Designing an antibody Fv against a Corynebacterium ImmA/IrrE family metallo-endopeptidase

The binder covers a largely helical surface of this protein, extending from the N-terminal helix across the central helices to the one near the C-terminus. Leucines, isoleucines and tryptophans lie there among polar side chains.

Target sequence: MTKSLHDLATLHHIHITWHTGGPKGAWLPSTRQISLRADMSDTQTLCTLAHELGHALQRHHACSDGKQERQADKWAANTLITIDEYAQAELLHDGHPGAIADELGVTRHLVEAWQSIYENQLTLRKAA

Starting design: VH: QVQLQQPGAELVKPGASVRLSCKASGYFITFYAIYWVRQRPGQGLQSIGGIIVFFDNANFNERFKTKATLTVDKSSSIAYLQLNSLTSEDSAVYYCTRLQFGGGIPYLDYWGQGTLVTVSA VL: DIQMTQTTSSLSASLGDRVTISCRASQDILNFLNWYQQKPDGTVKLLIYYADNLHSGVSSRFSGSGSGTDYSLTIKNLEQEDIATYFCQQLNYFSSTFGGGTKLEIK

Folding the sequences together gives this model.
């Protein structure tokens, strides 16, 4: 998974760099860079990279608003968590987001973003 | 299981517009995108573009940016491709297909049967 | 724009044969390369994704290989049902280009 995200960034001419202090990550469209904070766990780094790729691939501005932040989270969640993986983790952990996050190797925040996509699907279900 | 249902044919006049439908069923549509591909008689597959369902966000190959519009009616699970200012060069079979992009690896895993669009004077 | 080239437009082979279909990209596509089968009736199916991953339910007679700009689809032990046109596709999330296709016929 990490390799495919790095390859995707490369294909889109996006450079990945590292910084100390400040935000976990940043998408810098003027230089086509994603900058990641160096002091994060592997899980936090993966989720932050996916989030910033979400900004980049959706062509968001450098100073994103709340809507753009939620869209980047949903992109990252849908990319990192498949529906089959989620269904298995939910069965094992009885819907507890923290335990599901640990099982899936992602942050709780992204599990919650994934769940919001699923709730949108429930709203649509009567059409199926 | 997974089905993408398209009408078999559409007959249209030059200069008109047409809206092609693709009814998705058997899966959770908000986790996927719908992608559109056309094939002119005797030719290969040509990408049109796709729409990411949970963003309602359309992306087109350059050739189709002014020719096509993509939408999704989430409540009915129907995706639409609208084609404008039709000419005989737009006569083709139009496929809808499901874009899977989990794990950061995109591919088109299920395809509709296609709609034959015939543009005739 | 990325160009995808299948220089062989048609290929004739015998039942039981092994055939290889080539696909070349105009630039490194980092294995974002898929293979599709289109039957004579127009039905399209995914065979291989991400250069060498066999899609669920596809016969193990199919395999993909390659990297960089050069990719191949191999079909072992040809069967009558393999009569089809085979397309490679570069797909990098928003942008997609198909090769021109290789029509496979059985003698």
């Amino acid at each position: 998974m990490t390799k495919s995200l790095h390859d995707l960034a490369t294909l889109h001419h996006i450079h990945i760099t590292w910084h100390t202090g400040g935000p976990k990550g940043a998408w810098l469209p003027s230089t086509r860079q994603i900058s990641l904070r160096a002091d994060m766990s592997d899980t936090q780094t993966l989720c932050t990279l996916a989030h910033e790729l979400g900004h980049a691939l959706q062509r968001h501005h450098a100073c994103s608003d709340g809507k753009q932040e939620r869209q980047a989270d949903k992109w990252a969640a849908n990319t990192l968590i498949t529906i089959d993986e989620y269904a298995q983790a939910e069965l094992l952990h009885d819907g507890h987001p923290g335990a599901i996050a640990d099982e899936l190797g992602v942050t709780r925040h992204l599990v919650e973003a994934w769940q919001s996509i699923y709730e949108n699907q429930l709203t649509l279900r009567k059409a199926a | 299981q997974v089905q993408l249902q398209q009408p078999g044919a559409e007959l249209v006049k030059p200069g008109a517009s047409v809206r092609l439908s693709c009814k998705a069923s058997g899966y959770f549509i908000t986790f996927y995108a719908i992608y559109w591909v056309r094939q002119r008689p005797g030719q290969g597959l040509q990408s049109i573009g796709g729409i990411i369902v949970f963003f309602d966000n359309a992306n087109f190959n350059e050739r189709f940016k002014t020719k096509a519009t993509l939408t999704v009616d989430k409540s009915s699970s129907i995706a639409y491709l609208q084609l404008n200012s039709l000419t005989s060069e737009d006569s083709a079979v139009y496929y809808c297909t499901r874009l899977q992009f989990g794990g950061g690896i995109p591919y088109l895993d299920y395809w509709g049967q296609g709609t034959l669009v015939t543009v005739s004077a | 724009d990325i160009q995808m080239t299948q220089t062989t437009s048609s290929l004739s082979a015998s039942l039981g044969d092994r055939v290889t279909i080539s696909c070349r990209a105009s630039q490194d596509i980092l294995n974002f390369l898929n293979w599709y089968q289109q039957k004579p009736d127009g039905t399209v199916k995914l065979l291989i994704y991400y250069a060498d991953n066999l899609h669920s339910g596809v016969s193990s007679r199919f395999s993909g290989s390659g990297s960089g700009t050069d990719y191949s689809l191999t079909i072992k032990n040809l069967e009558q049902e393999d009569i089809a046109t085979y397309f490679c596709q570069q797909l990098n999330y928003f942008s997609s280009t198909f090769g021109g296709g290789t029509k496979l016929e059985i003698k």

Residues are numbered sequentially along each chain, without a standard antibody scheme. All structures and binding outcomes here are computed by a prediction model, not measured. Each round alters the working design, the best one so far.

Round 1. Light-chain p.Asn92Ser is predicted to bind better and becomes the working design. In CDR-L3, asparagine rests against target Leu11 and His12 and hydrogen-bonds to His12 through its backbone. Serine stays against Leu11 but bonds to His12 with its side chain, suggesting that a short hydroxyl suits this spot.

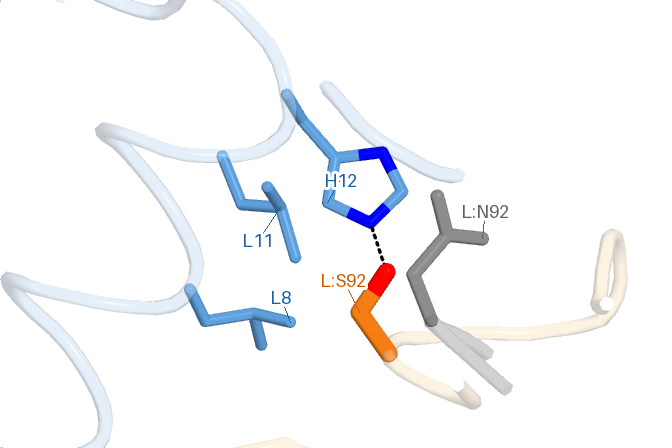
Light-chain p.Asn92Ser beside target Leu11 and His12, with the old side chain gray, the new one orange and target residues blue. These views use one predicted model apiece and draw its polar contacts as dashes; a bond that most other predictions lack is treated as absent in the text.

Round 2. Heavy-chain p.Asn57Leu + p.Phe101Ile + light-chain p.Leu30Tyr is predicted to bind much worse and is dropped. Leu57 gains packing on target Gln58, and Tyr30 adds target Leu11. In CDR-H3, however, Ile101 gives up phenylalanine's contacts with target Leu8, Trp75 and Thr79, while CDR-H1 loses backbone bonds to target Asn78 and Gln121. These losses may outweigh the gains.

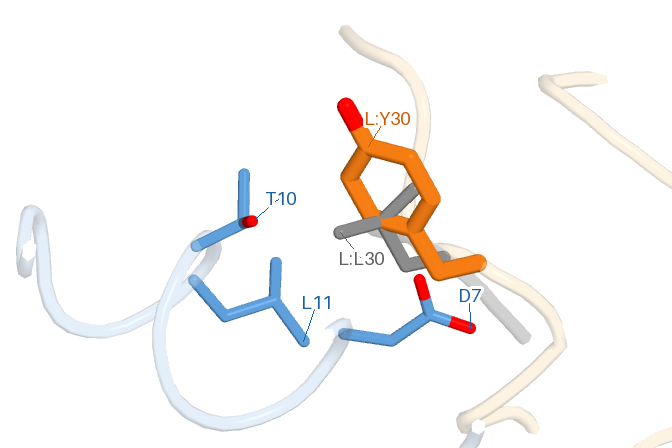
Light-chain p.Leu30Tyr with target Asp7, Thr10 and Leu11.

Round 3. With light-chain p.Ser92Pro + p.Tyr93Ser, predicted binding is far worse, so the working design stands. Proline has no hydroxyl to bond with target His12, and Ser93 no longer covers target Leu57 and Trp75 as the tyrosine ring does. Either loss could be responsible.

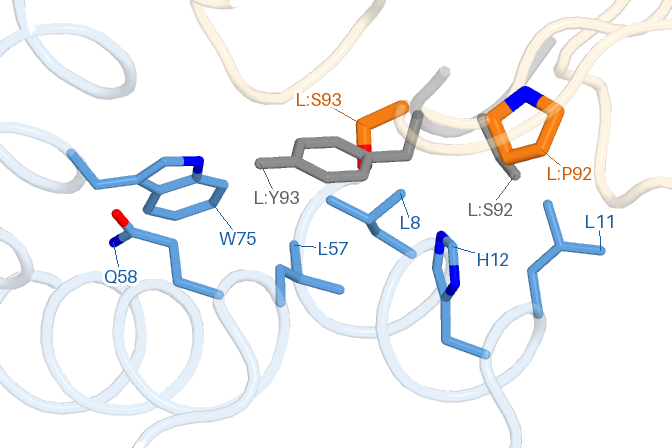
Light-chain p.Ser92Pro + p.Tyr93Ser near target His12, Leu57 and Trp75.

Round 4. Heavy-chain p.Phe54Tyr + p.Gly103Pro + light-chain p.Ser92Asn is predicted to bind worse and is set aside. In CDR-H2, Tyr54 keeps target Lys74 and Ile117 but loses Asn78. Pro103, lacking an amide hydrogen, forfeits glycine's backbone bond to target Thr79. Asn92 reverses the gain of round 1, so the heavy-chain substitutions need not explain the whole decline.

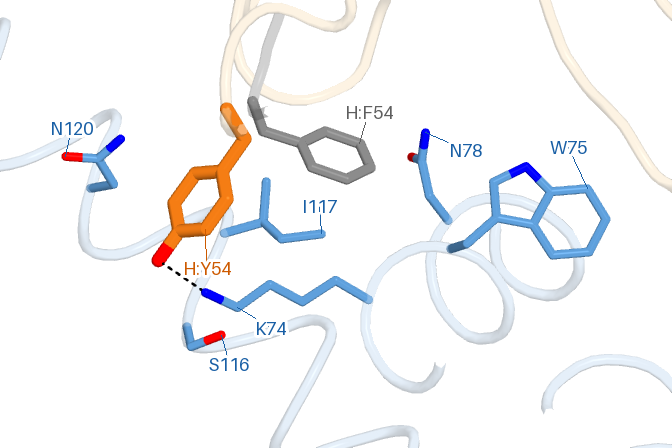
Heavy-chain p.Phe54Tyr among target Lys74, Asn78 and Ile117.

Round 5. Heavy-chain p.Phe31Leu + p.Phe55Thr + light-chain p.Tyr93Thr gives a design predicted to bind much worse, which is discarded. Phe31 in CDR-H1 fits against target Ile83, Trp114, Ile117 and Tyr118; leucine misses Tyr118. Thr55 gains hydrogen bonds to target Gln58 and Gln71, but both it and Thr93 lose target Trp75. Removing so much aromatic surface together plausibly costs more than the bonds return.

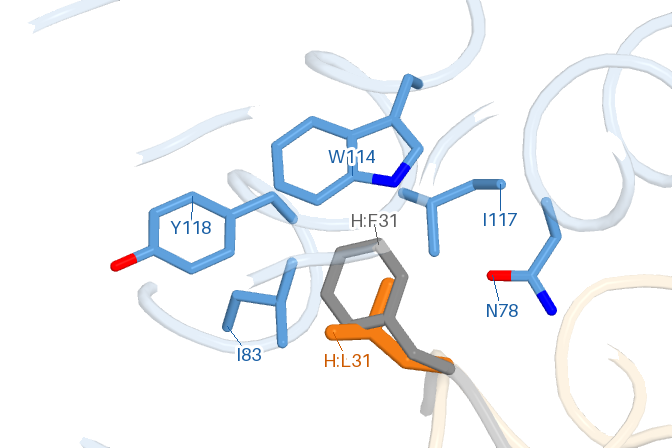
Heavy-chain p.Phe31Leu against target Ile83, Trp114, Ile117 and Tyr118.

Round 6. Heavy-chain p.Ile29Phe + p.Gly102Tyr + p.Gly103Arg is predicted to bind better, and all three are carried forward. Phe29 keeps the backbone bond to target Gln121. Where glycine hardly reaches the surface, Tyr102 lies on target Thr82 and hydrogen-bonds to Glu85. Arg103 retains backbone bonds to target Ser4 and Thr79, and both it and Gly104 add bonding to Thr79. Firmer CDR-H3 anchoring may explain the gain, although Phe101 loses target Trp75 and Thr79, and light-chain Tyr93 also leaves Trp75.

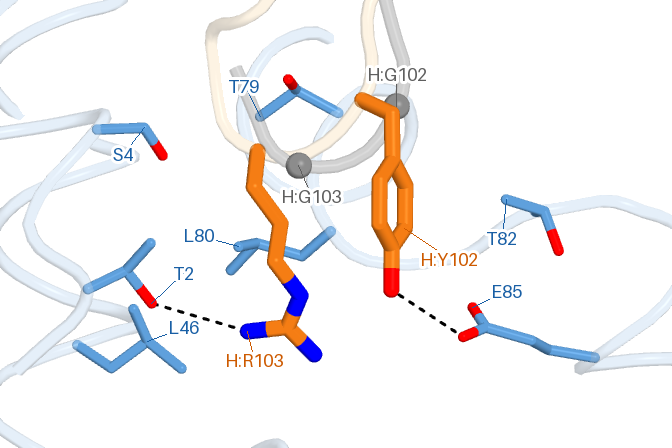
Heavy-chain p.Gly102Tyr + p.Gly103Arg near target Ser4, Thr79, Thr82 and Glu85.

Round 7. Heavy-chain p.Phe54Val leaves predicted binding about the same and is not kept. Valine holds on to target Ile117 but gives up Lys74 and Asn78, so the ring's longer reach appears dispensable.

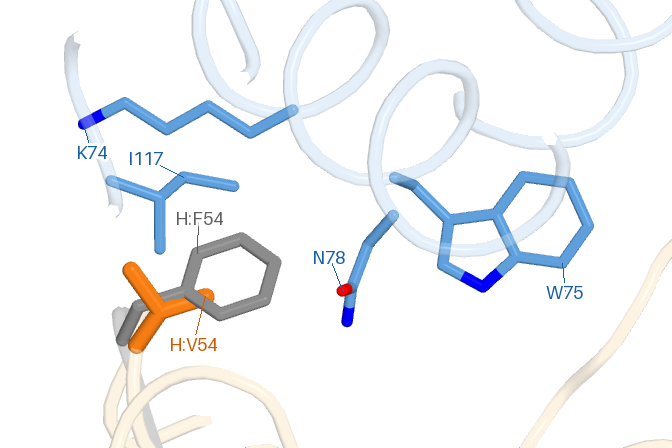
Heavy-chain p.Phe54Val with target Lys74, Asn78 and Ile117.

Round 8. Heavy-chain p.Phe31His + p.Arg103Val + light-chain p.Phe32Tyr is predicted to bind far worse and is abandoned. The modelled complex is too uncertain for new contacts to be read. The substitutions add polarity to rings that face target Trp114 (heavy-chain Phe31) and Leu8 and Leu11 (light-chain Phe32), and put a branched residue at a backbone anchor. Any of these might do harm.

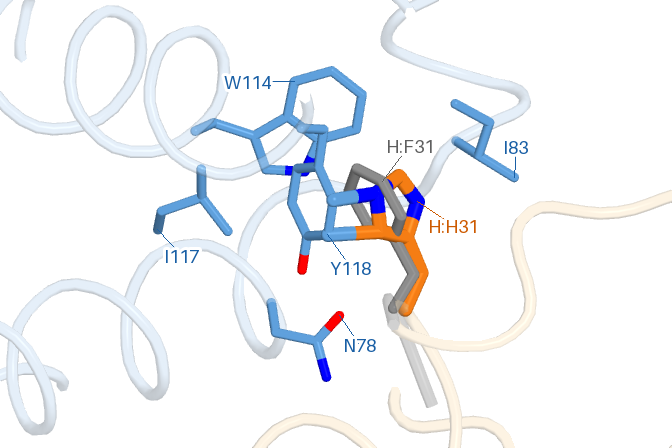
Heavy-chain p.Phe31His with target Ile83, Trp114, Ile117 and Tyr118.

Round 9. For light-chain p.Asp28Phe + p.Ser95Arg, predicted binding is essentially unchanged, and neither is retained. Position 28 only grazes target Leu11, before and after. Arg95 bonds to the Leu11 backbone, whereas serine merely brushes target His12, yet the added bond brings no evident benefit.

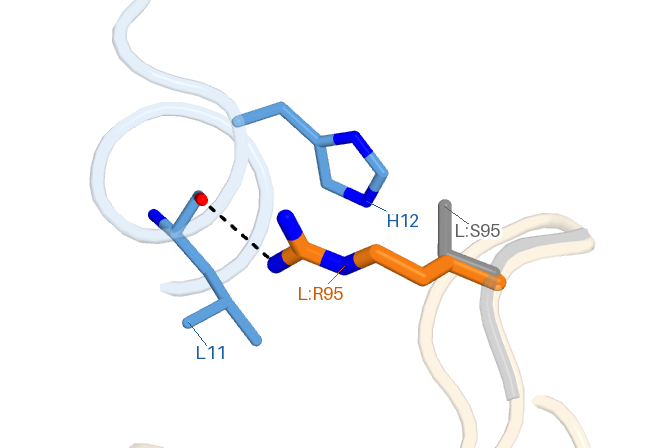
Light-chain p.Ser95Arg beside target Leu11 and His12.

Round 10. Heavy-chain p.Phe28Leu is predicted to bind about as well, and phenylalanine stays. Leucine preserves packing on target Ile83, Tyr118 and Gln121 and loses Arg125. A sizeable hydrophobic side chain seems sufficient at this CDR-H1 position.

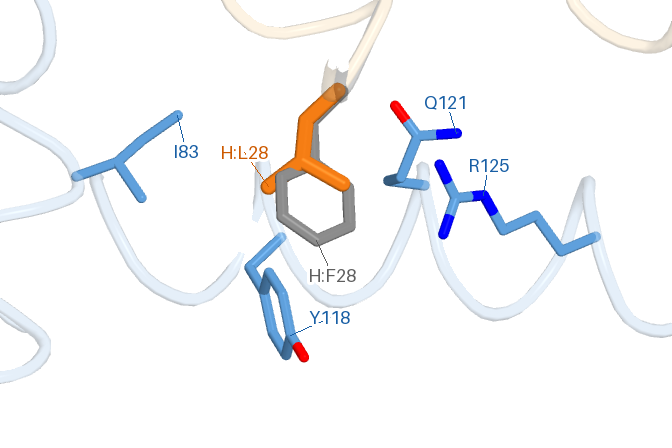
Heavy-chain p.Phe28Leu near target Ile83, Tyr118, Gln121 and Arg125.

Round 11. Heavy-chain p.Phe28Val + p.Tyr102Glu + light-chain p.Ser92Leu is predicted to bind much worse and goes no further. The binder adopts a different pose: Val28 and Glu102 find no stable partners, and Leu92 leaves target His12 for Gly66 and Lys67. Glutamate could be repelled by target Glu85, but the shift prevents assigning blame.

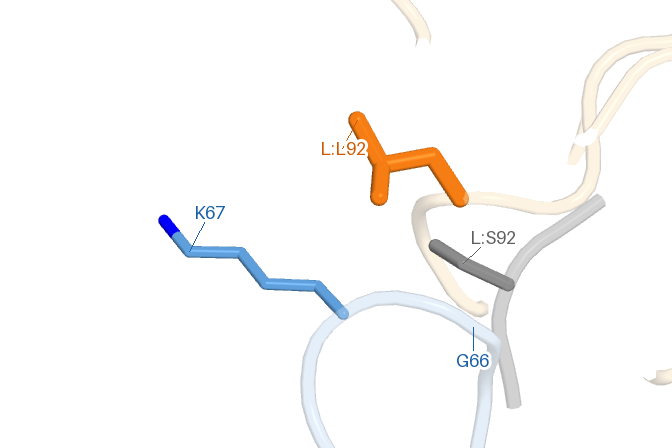
Light-chain p.Ser92Leu near target Gly66 and Lys67, with the old binder laid onto the new pose.

Round 12. The design with heavy-chain p.Phe54Trp + light-chain p.Tyr93Ile is predicted to bind worse, so it is passed over. Trp54 touches target Asn78 but loses Lys74 and Ile117, the latter a contact even valine keeps. Ile93 meets target Leu57 as tyrosine does, though neighboring Ser92 loses its backbone bond to target His12. Tryptophan may be too bulky, but its effect is not isolated.

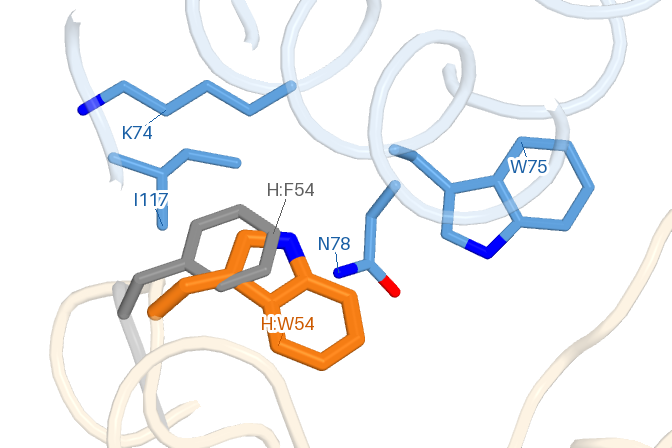
Heavy-chain p.Phe54Trp with target Lys74, Asn78 and Ile117.

Round 13. Heavy-chain p.Thr30Asp + p.Tyr102His makes little difference to predicted binding, and the working design holds. Asp30 loses threonine's hydrogen bonds to target Gln121, while His102 stays on target Thr82 without bonding to Glu85. Those bonds appear not to be essential.

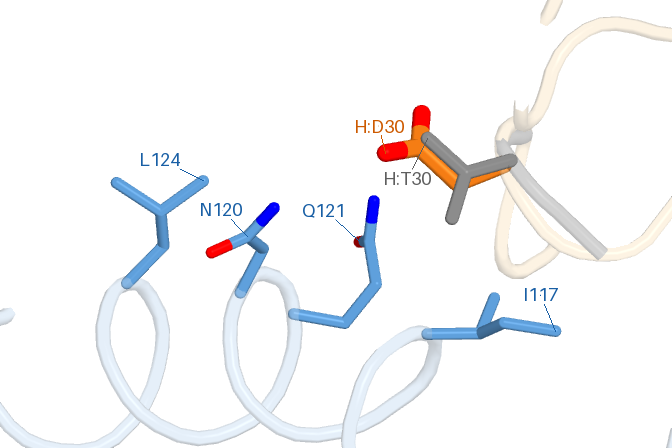
Heavy-chain p.Thr30Asp near target Ile117, Asn120 and Gln121.

Round 14. Heavy-chain p.Thr30Asp + p.Phe55Asn is predicted to bind better and is adopted. This time Asp30 keeps the backbone bond to target Gln121 and packs against it. Phe55 only leans on target Gln58 and Gln71, whereas Asn55 hydrogen-bonds to Gln58 and the Gln71 backbone. Heavy-chain framework Ser77 also gains a bond to target Arg125, while the Phe29 and Tyr102 bonds lapse. An amide plausibly suits these glutamines, but neither substitution is tested alone, and Thr55 forms similar bonds in the unsuccessful round 5 combination.

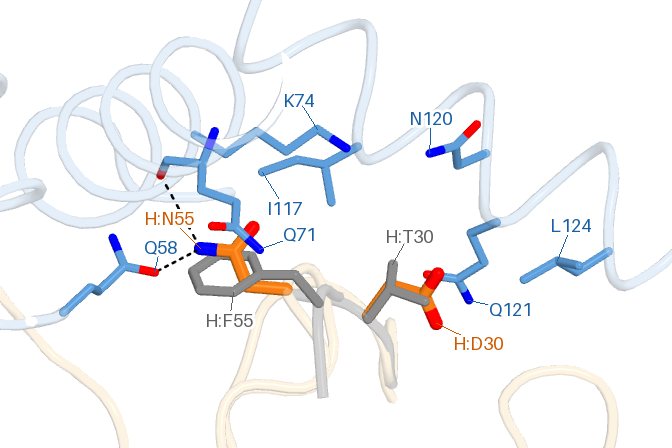
Heavy-chain p.Thr30Asp + p.Phe55Asn with target Gln58, Gln71 and Gln121.

The best design overall is that of round 14, which has a confidently modelled interface and is predicted to bind far better than the start. It carries heavy-chain p.Ile29Phe + p.Thr30Asp + p.Phe55Asn + p.Gly102Tyr + p.Gly103Arg + light-chain p.Asn92Ser.

Final design: VH: QVQLQQPGAELVKPGASVRLSCKASGYFFDFYAIYWVRQRPGQGLQSIGGIIVFNDNANFNERFKTKATLTVDKSSSIAYLQLNSLTSEDSAVYYCTRLQFYRGIPYLDYWGQGTLVTVSA VL: DIQMTQTTSSLSASLGDRVTISCRASQDILNFLNWYQQKPDGTVKLLIYYADNLHSGVSSRFSGSGSGTDYSLTIKNLEQEDIATYFCQQLSYFSSTFGGGTKLEIK

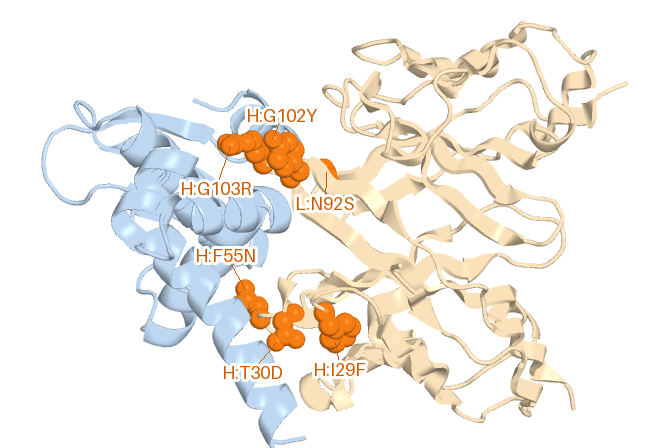
The whole final complex, with the target pale blue, the binder pale orange and side chains that differ from the start as orange spheres.

For this target, the predictions favor hydrophobic cover bordered by hydrogen bonds. On the heavy chain, that means Phe31 against target Ile83, Trp114, Ile117 and Tyr118, phenylalanine or leucine at 28, and phenylalanine or valine at 54. The best-scoring combinations also place asparagine at 55 beside target Gln58 and Gln71, a ring at 102 on target Thr82, and a backbone at 103 able to bond with target Ser4 and Thr79.

On the light chain, the predictions favor a small hydroxyl at 92 for target His12, with Leu30 and Phe32 over the N-terminal helix and Tyr93 on target Leu57. They discourage stripping several aromatic contacts at once. Proline at light-chain 92 or heavy-chain 103, tryptophan at heavy-chain 54 and glutamate at heavy-chain 102 also call for caution, though each appears only alongside other substitutions.